# Substitutions in a nanobody against a nitroreductase domain protein

The target is a nitroreductase domain-containing protein from a Nitrososphaerota archaeon.

Target sequence: MELFEALRKRRAVRDFTEQAIPDDILMKLAYAARRAPTGGNTPYRRILVVNDRKRIRLIKQVSPGILGQPTALIVIFTDLEVTRELGKLGNVCATIDAGAAAENVALAATDLHLGACFTKSYSETGVKEILNIPDGYRTEVMLQLGYPRKDQPRSMRPREGADATYHNRFSRS

Starting nanobody (the binder), numbered sequentially along the chain: QVQLQESGGGLVQAGGSLRLSCAASGNTSNIRVMGWYRQAPGKEREFVAAIFRKGVRIYADSVKGRFTISRDNAKNTVYLQMNSLKPEDTAVYYCASLLEDYWGQGTQVTVSS

Computed backbone of the complex, before any changes:
Amino acid sequence: MELFEALRKRRAVRDFTEQAIPDDILMKLAYAARRAPTGGNTPYRRILVVNDRKRIRLIKQVSPGILGQPTALIVIFTDLEVTRELGKLGNVCATIDAGAAAENVALAATDLHLGACFTKSYSETGVKEILNIPDGYRTEVMLQLGYPRKDQPRSMRPREGADATYHNRFSRS
Amino acid sequence: QVQLQESGGGLVQAGGSLRLSCAASGNTSNIRVMGWYRQAPGKEREFVAAIFRKGVRIYADSVKGRFTISRDNAKNTVYLQMNSLKPEDTAVYYCASLLEDYWGQGTQVTVSS
Repeated sequence: MELFEALRKRRAVRDFTEQAIPDDILMKLAYAARRAPTGGNTPYRRILVVNDRKRIRLIKQVSPGILGQPTALIVIFTDLEVTRELGKLGNVCATIDAGAAAENVALAATDLHLGACFTKSYSETGVKEILNIPDGYRTEVMLQLGYPRKDQPRSMRPREGADATYHNRFSRS
Repeated sequence: QVQLQESGGGLVQAGGSLRLSCAASGNTSNIRVMGWYRQAPGKEREFVAAIFRKGVRIYADSVKGRFTISRDNAKNTVYLQMNSLKPEDTAVYYCASLLEDYWGQGTQVTVSS
């Protein structure tokens, strides 16, 4: 699909069918995440794809932000040993870059007729224990993934208002 | 290999309390999430509660506020404190390692009205 069509159609999807996402499609989503920038081309971003039903069910149990039944997850996390060498700015950049990677996944998912939703409301300790992520890493964001359930009405209408856009300088008038 | 041994089951009147224990032995270093399932006669096994090695706790909606799960990492033992028991809580309670699929033999809990 065209880029601006994907931008228009992309929305948070939290209600999924039980249909599994094929591994090759999951790897395309991981590729989309890897194409996001990193500060100074530094290798601190990590991407973990989860499609094991037992782990997804247990992660949901520690994740208030998961209300539906995703059939896959992508966890984006940061190697803090690498960011420590880059100082405070490197740490901020890693979090921003994780958001960019997550949005790439959401757009690619939209193009592939998948639903995606960003989730930050989860127990980091619980998720890291389930996924064997050590203490030297920080989870940045998790994406819920699946095929959208079509039996629930969802507004496709874009939000009204673009009054938050300014030109050349901030203004309140 | 890991062995899970439950204890503390029994007969109790409705409104009463019971404390279950599950001792883990063997190569327990990789066990991260332990918990309890239960199975009433003629029903499927259902999740009750779990506790992570680092203290995260999860509960089934049917037992929230009445049951408390805890662990003693030094003893490799998990406890389930069951308060305000109801006849619907009658089941065989199984200790399990949720990621590794080790299971205990089960302990009977019977709640009489």

Every structure and binding effect described here is a computational prediction rather than a measurement.

## R32K/L99A

Does R32K/L99A confer improved recognition of the target? No, predicted recognition worsens sharply, and the starting design remains the parent.

In the parent, binder Arg32 in CDR1 hydrogen bonds to target Asn132. Binder Leu99 in CDR3 rests against target Leu58 and makes a backbone hydrogen bond to target Lys54. The mutant cannot be placed reliably on the target. Alanine removes most of leucine's nonpolar surface, a plausible cause, but this pair alone cannot separate the two substitutions.

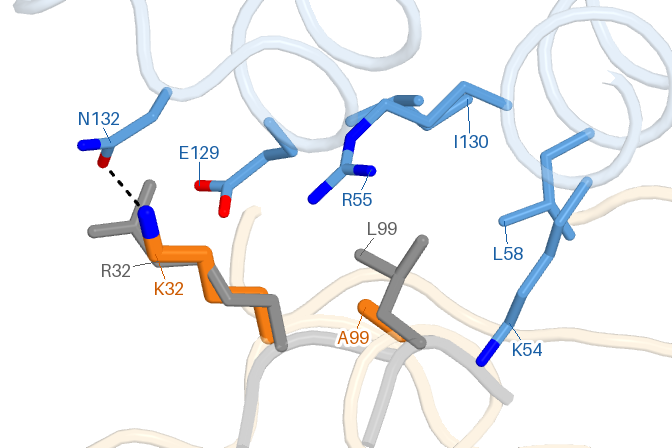
R32K/L99A near target Lys54, Leu58 and Asn132, with old side chains gray, new ones orange and target residues blue. Each close-up shows one of several predicted models, with close polar atoms joined by dashes; a bond that most other predictions lack is treated as absent in the text.

## R32K/V33I

Up, down or flat: binding after R32K/V33I? Up, by prediction, and this mutant becomes the parent.

Binder Lys32 keeps the hydrogen bond to target Asn132. Next door, binder Val33 touched target Leu58, whereas the longer Ile33 reaches target Ile130. Neither substitution can take sole credit, but lysine's acceptability here suggests that L99A caused the previous loss.

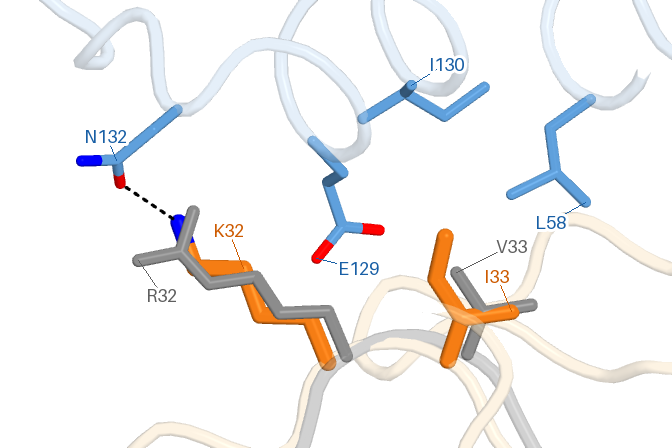
R32K/V33I near target Leu58, Ile130 and Asn132.

## I58P

What happens to binding when the binder carries I58P? It is predicted to improve, and I58P is carried forward.

Binder Ile58 in CDR2 touched only target Gln61. Proline meets both Gln61 and Val62, and binder framework residue Phe47 now reaches Gln61 too. The compact ring may let this side of the nanobody settle closer to the target helix.

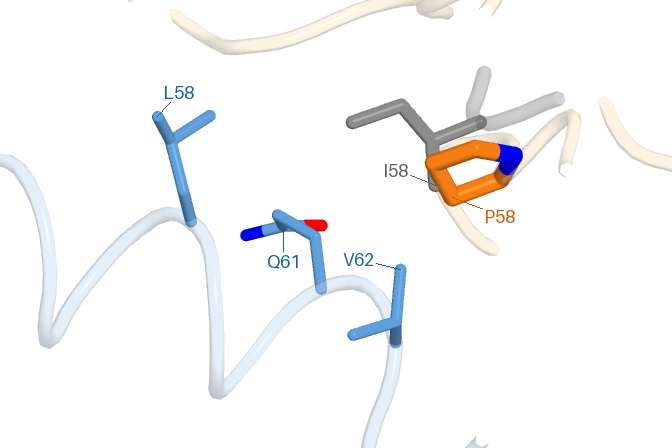
I58P beside target Gln61 and Val62.

## L99V

Compare the L99V mutant with the parent: which binds more tightly? The parent is predicted to, and it stays.

Binder Leu99 now lies against target Arg55, Leu58 and Ile130. Valine keeps the backbone hydrogen bond to target Lys54 but loses all three contacts. It is nonpolar, but apparently too short.

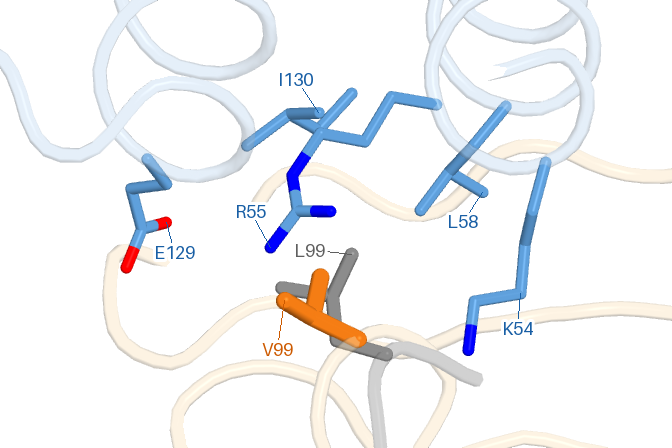
L99V near target Lys54, Arg55, Leu58 and Ile130.

## P58Y

Say we engineer P58Y into the binder: gain, loss or no real change? A large predicted loss, so proline stays.

Binder Pro58 fits against target Gln61 and Val62, while the tyrosine mutant yields no dependable binding arrangement. An aromatic ring may need more room than this spot offers.

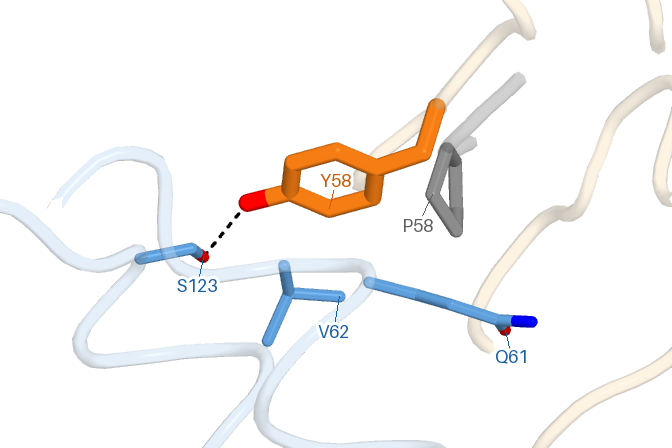
P58Y near target Gln61, Val62 and Ser123.

## F52Y

Does F52Y confer improved recognition? No, predicted recognition is about the same, and the parent is retained.

Binder Phe52 in CDR2 covers target Val62, Gly126, Glu129 and Ile130. Tyrosine covers the same residues, although binder Leu99 slips off target Ile130. The added hydroxyl finds no hydrogen-bond partner on the target, so the shared ring probably does the work.

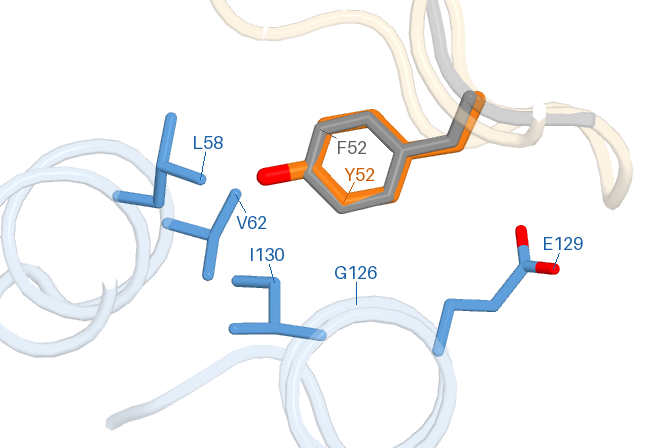
F52Y among target Val62, Gly126, Glu129 and Ile130.

## K54L/L99T

Is binding up, down or flat after K54L/L99T? Far down in the prediction, so neither substitution is kept.

Leucine at binder position 54 in CDR2 preserves lysine's contacts with target Thr125 and Glu129, including the backbone hydrogen bond, but cannot form its salt bridge to target Asp135. Binder Thr99 only grazes the target residues that Leu99 covered and loses the backbone bond to target Lys54.

New contacts, from binder Phe52 to target Leu58 and binder Arg53 to target Glu129, do not compensate. Either substitution could account for the drop.

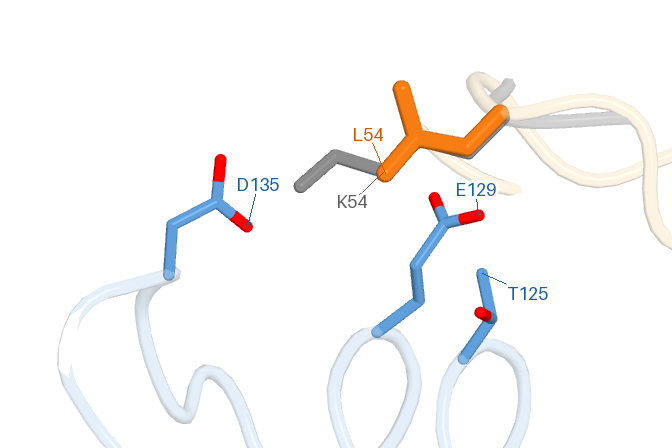
K54L near target Thr125, Glu129 and Asp135.

## L98V

What happens to binding with L98V? The model says it improves, and this mutant is the new parent.

Binder Leu98 in CDR3 leaned on target Leu58, whereas valine merely brushes target Lys54. Binder Leu99 also loses touch with target Ile130. These contacts do not explain the gain, though a smaller residue might help the loop sit comfortably.

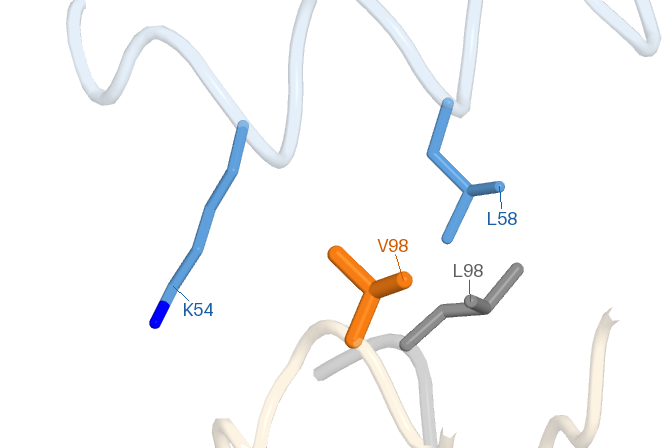
L98V near target Lys54 and Leu58.

## L99Q

Which binds more tightly, the L99Q mutant or the parent? The parent, by a wide predicted margin, so leucine stays.

Binder Gln99 hydrogen bonds to the backbone of target Ile130, and binder Val98 gains a contact with target Leu58. However, leucine's contacts with target Arg55 and Leu58 and its backbone bond to target Lys54 all disappear. A polar amide seems a poor replacement for nonpolar packing here.

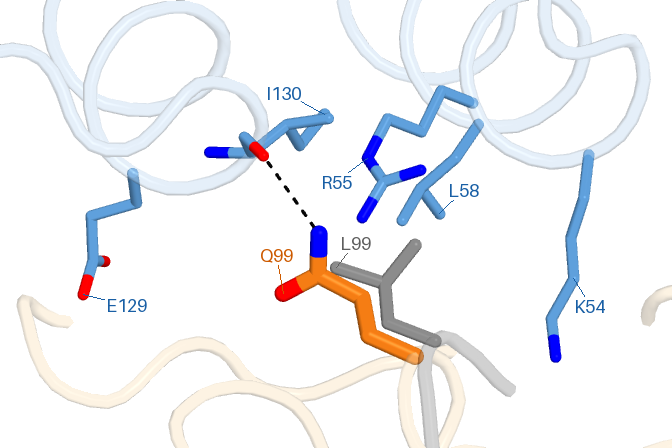
L99Q near target Lys54, Arg55, Leu58 and Ile130.

## P58W

Suppose the binder carries P58W: gain, loss or no real change? A steep computed loss, leaving the parent in place.

Proline's contacts with target Gln61 and Val62 give way to a complex too uncertain to interpret. Tryptophan echoes tyrosine, strengthening the inference that space is limited.

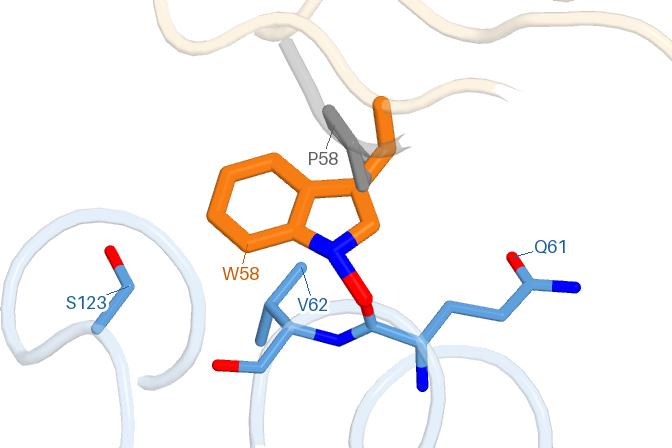
P58W near target Gln61, Val62 and Ser123.

## I33L

Does I33L improve recognition? No, predicted recognition is much worse, and isoleucine is kept.

In the current parent, binder Ile33 spans target Leu58 and Ile130. Leucine touches only Leu58, and a new backbone hydrogen bond from binder Val98 to target Lys54 does not make up the difference. Since leucine and isoleucine are isomers, the position of the branch probably matters.

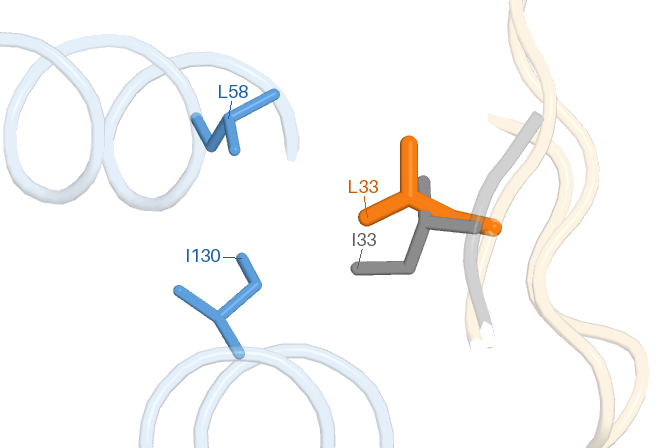
I33L beside target Leu58 and Ile130.

## F52L

Up, down or flat after F52L? Predicted binding goes down, so phenylalanine stays.

Binder Leu52 still meets target Gly126, Glu129 and Ile130 but misses Val62, and binder Lys54 loses its packing against target Glu129. Small additions elsewhere, including a backbone hydrogen bond between binder Arg53 and target Glu129, fall short. An aromatic ring apparently spans this patch better.

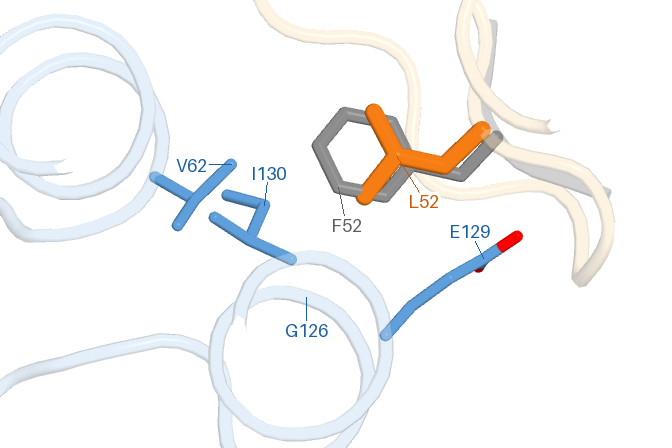
F52L among target Val62, Gly126, Glu129 and Ile130.

## I33M

What happens to binding with I33M? It is expected to deteriorate, and the parent stands.

Binder Met33 keeps target Leu58 but loses Ile130, which binder Leu99 picks up. Binder Phe52 trades target Gly126 for Leu58. Flexible methionine costs less than leucine did, yet seems unable to reproduce isoleucine's fit.

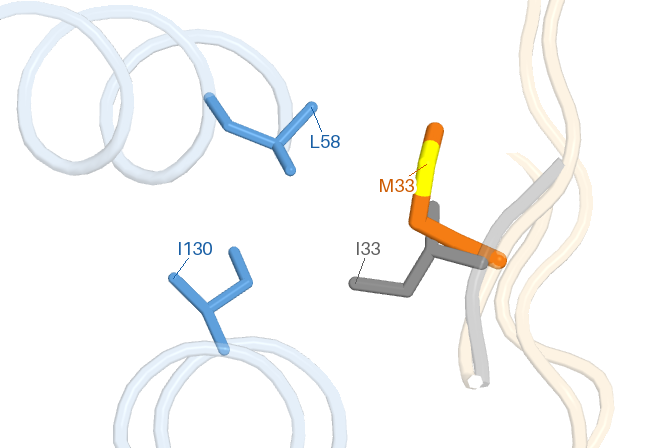
I33M beside target Leu58 and Ile130.

## I33L/R53S

Compare I33L/R53S with the parent: which binds more tightly? The prediction favors the parent, which is retained.

Binder Leu33 again misses target Ile130, and binder Val98 again gains a backbone bond to target Lys54. In CDR2, binder Ser53 hydrogen bonds to target Glu129, which Arg53 scarcely reached. The loss is milder than with I33L alone, so serine may partly offset it, but R53S is untested by itself.

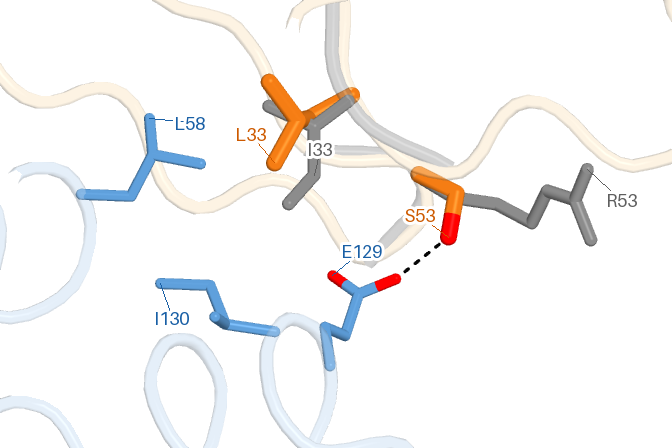
I33L/R53S near target Leu58, Glu129 and Ile130.

## P58M

Say we introduce P58M: gain, loss or no real change? A large predicted loss, and proline remains.

Binder Met58 touches target Gln61 and Val62, as proline does, but binder Phe47 loses Gln61 and binder Phe52 loses Val62. This happens even as binder Val98 gains contacts with target Lys54 and Leu58. The longer side chain may hold neighboring binder residues away from the helix.

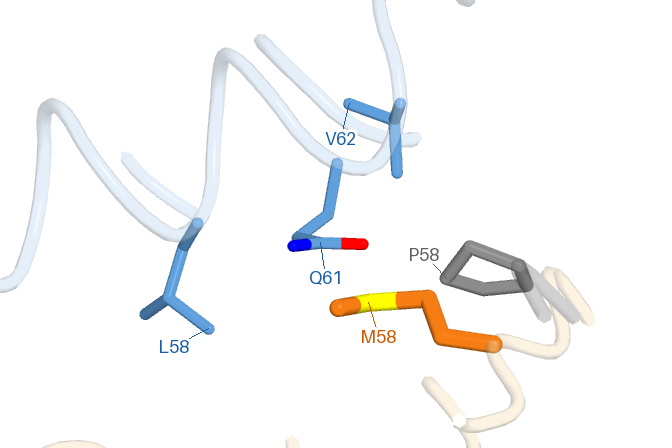
P58M near target Leu58, Gln61 and Val62.

## I33Y

Does I33Y confer improved recognition? No, modelled recognition falls heavily, and the parent is unchanged.

Binder Tyr33 keeps target Leu58 and adds a hydrogen bond to target Gln61, but gives up Ile130. Binder Val98 gains target Leu58, while binder Phe52 loses target Gly126. The new polar bond apparently cannot repay the disturbed packing.

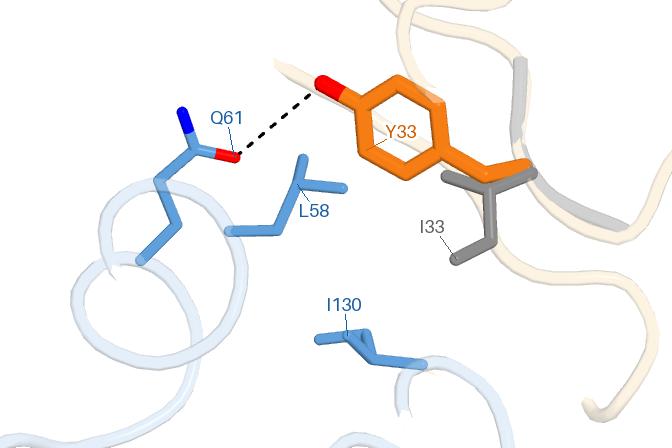
I33Y near target Leu58, Gln61 and Ile130.

## K32R/V98Q

Up, down or flat: binding after K32R/V98Q? Far down, as computed, so neither substitution is adopted.

Binder Lys32 hydrogen bonds to target Asn132, whereas arginine only skims Asn132 and Glu129. Binder Gln98 lies against target Leu58, as Leu98 once did, while valine had little contact with the target. The lost hydrogen bond, the larger polar residue at 98, or both may be responsible.

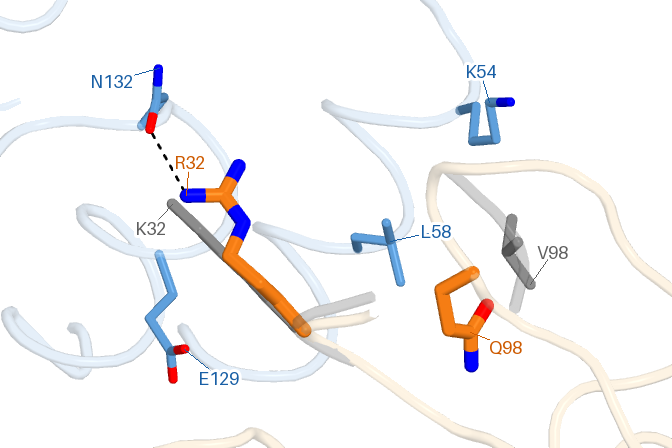
K32R/V98Q near target Lys54, Leu58, Glu129 and Asn132.

## What this target wants from a binder

The best design carries R32K/V33I/I58P/L98V. It is predicted to bind far better than the starting nanobody, with a confidently modelled interface.

Final sequence: QVQLQESGGGLVQAGGSLRLSCAASGNTSNIKIMGWYRQAPGKEREFVAAIFRKGVRPYADSVKGRFTISRDNAKNTVYLQMNSLKPEDTAVYYCASVLEDYWGQGTQVTVSS

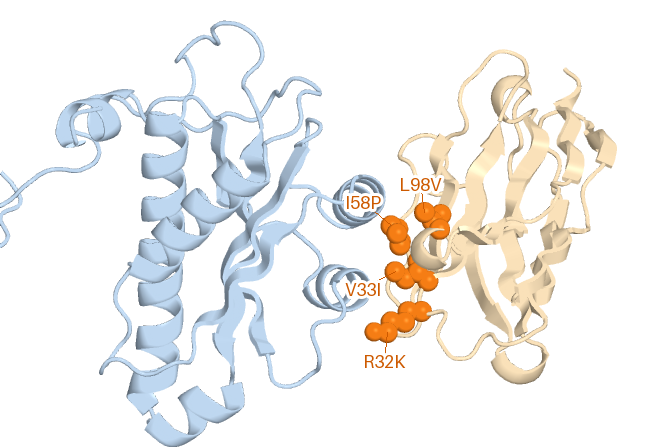
The final complex, with the target pale blue, the binder pale orange and side chains that differ from the start as orange spheres.

The predictions favor closely fitted nonpolar side chains against the target's helical residues Leu58, Val62 and Ile130. Binder position 33 does best with isoleucine, which bridges target Leu58 and Ile130. Position 52 wants an aromatic ring, with phenylalanine and tyrosine about equal. Position 99 favors leucine against target Arg55 and Leu58. Compact proline suits binder position 58, where it and binder Phe47 meet target Gln61, and valine is preferred to leucine at 98.

Polar contacts border this core. Binder Lys32 hydrogen bonds to target Asn132, and binder Lys54 pairs with target Asp135 while joining binder Val56 against target Thr125. Both lysines look worth keeping, though neither position was changed alone.

The predictions argue against long or bulky residues at binder position 58, shorter or polar ones at 99, and leucine, methionine or tyrosine at 33. They also discourage trading snug packing for a new hydrogen bond.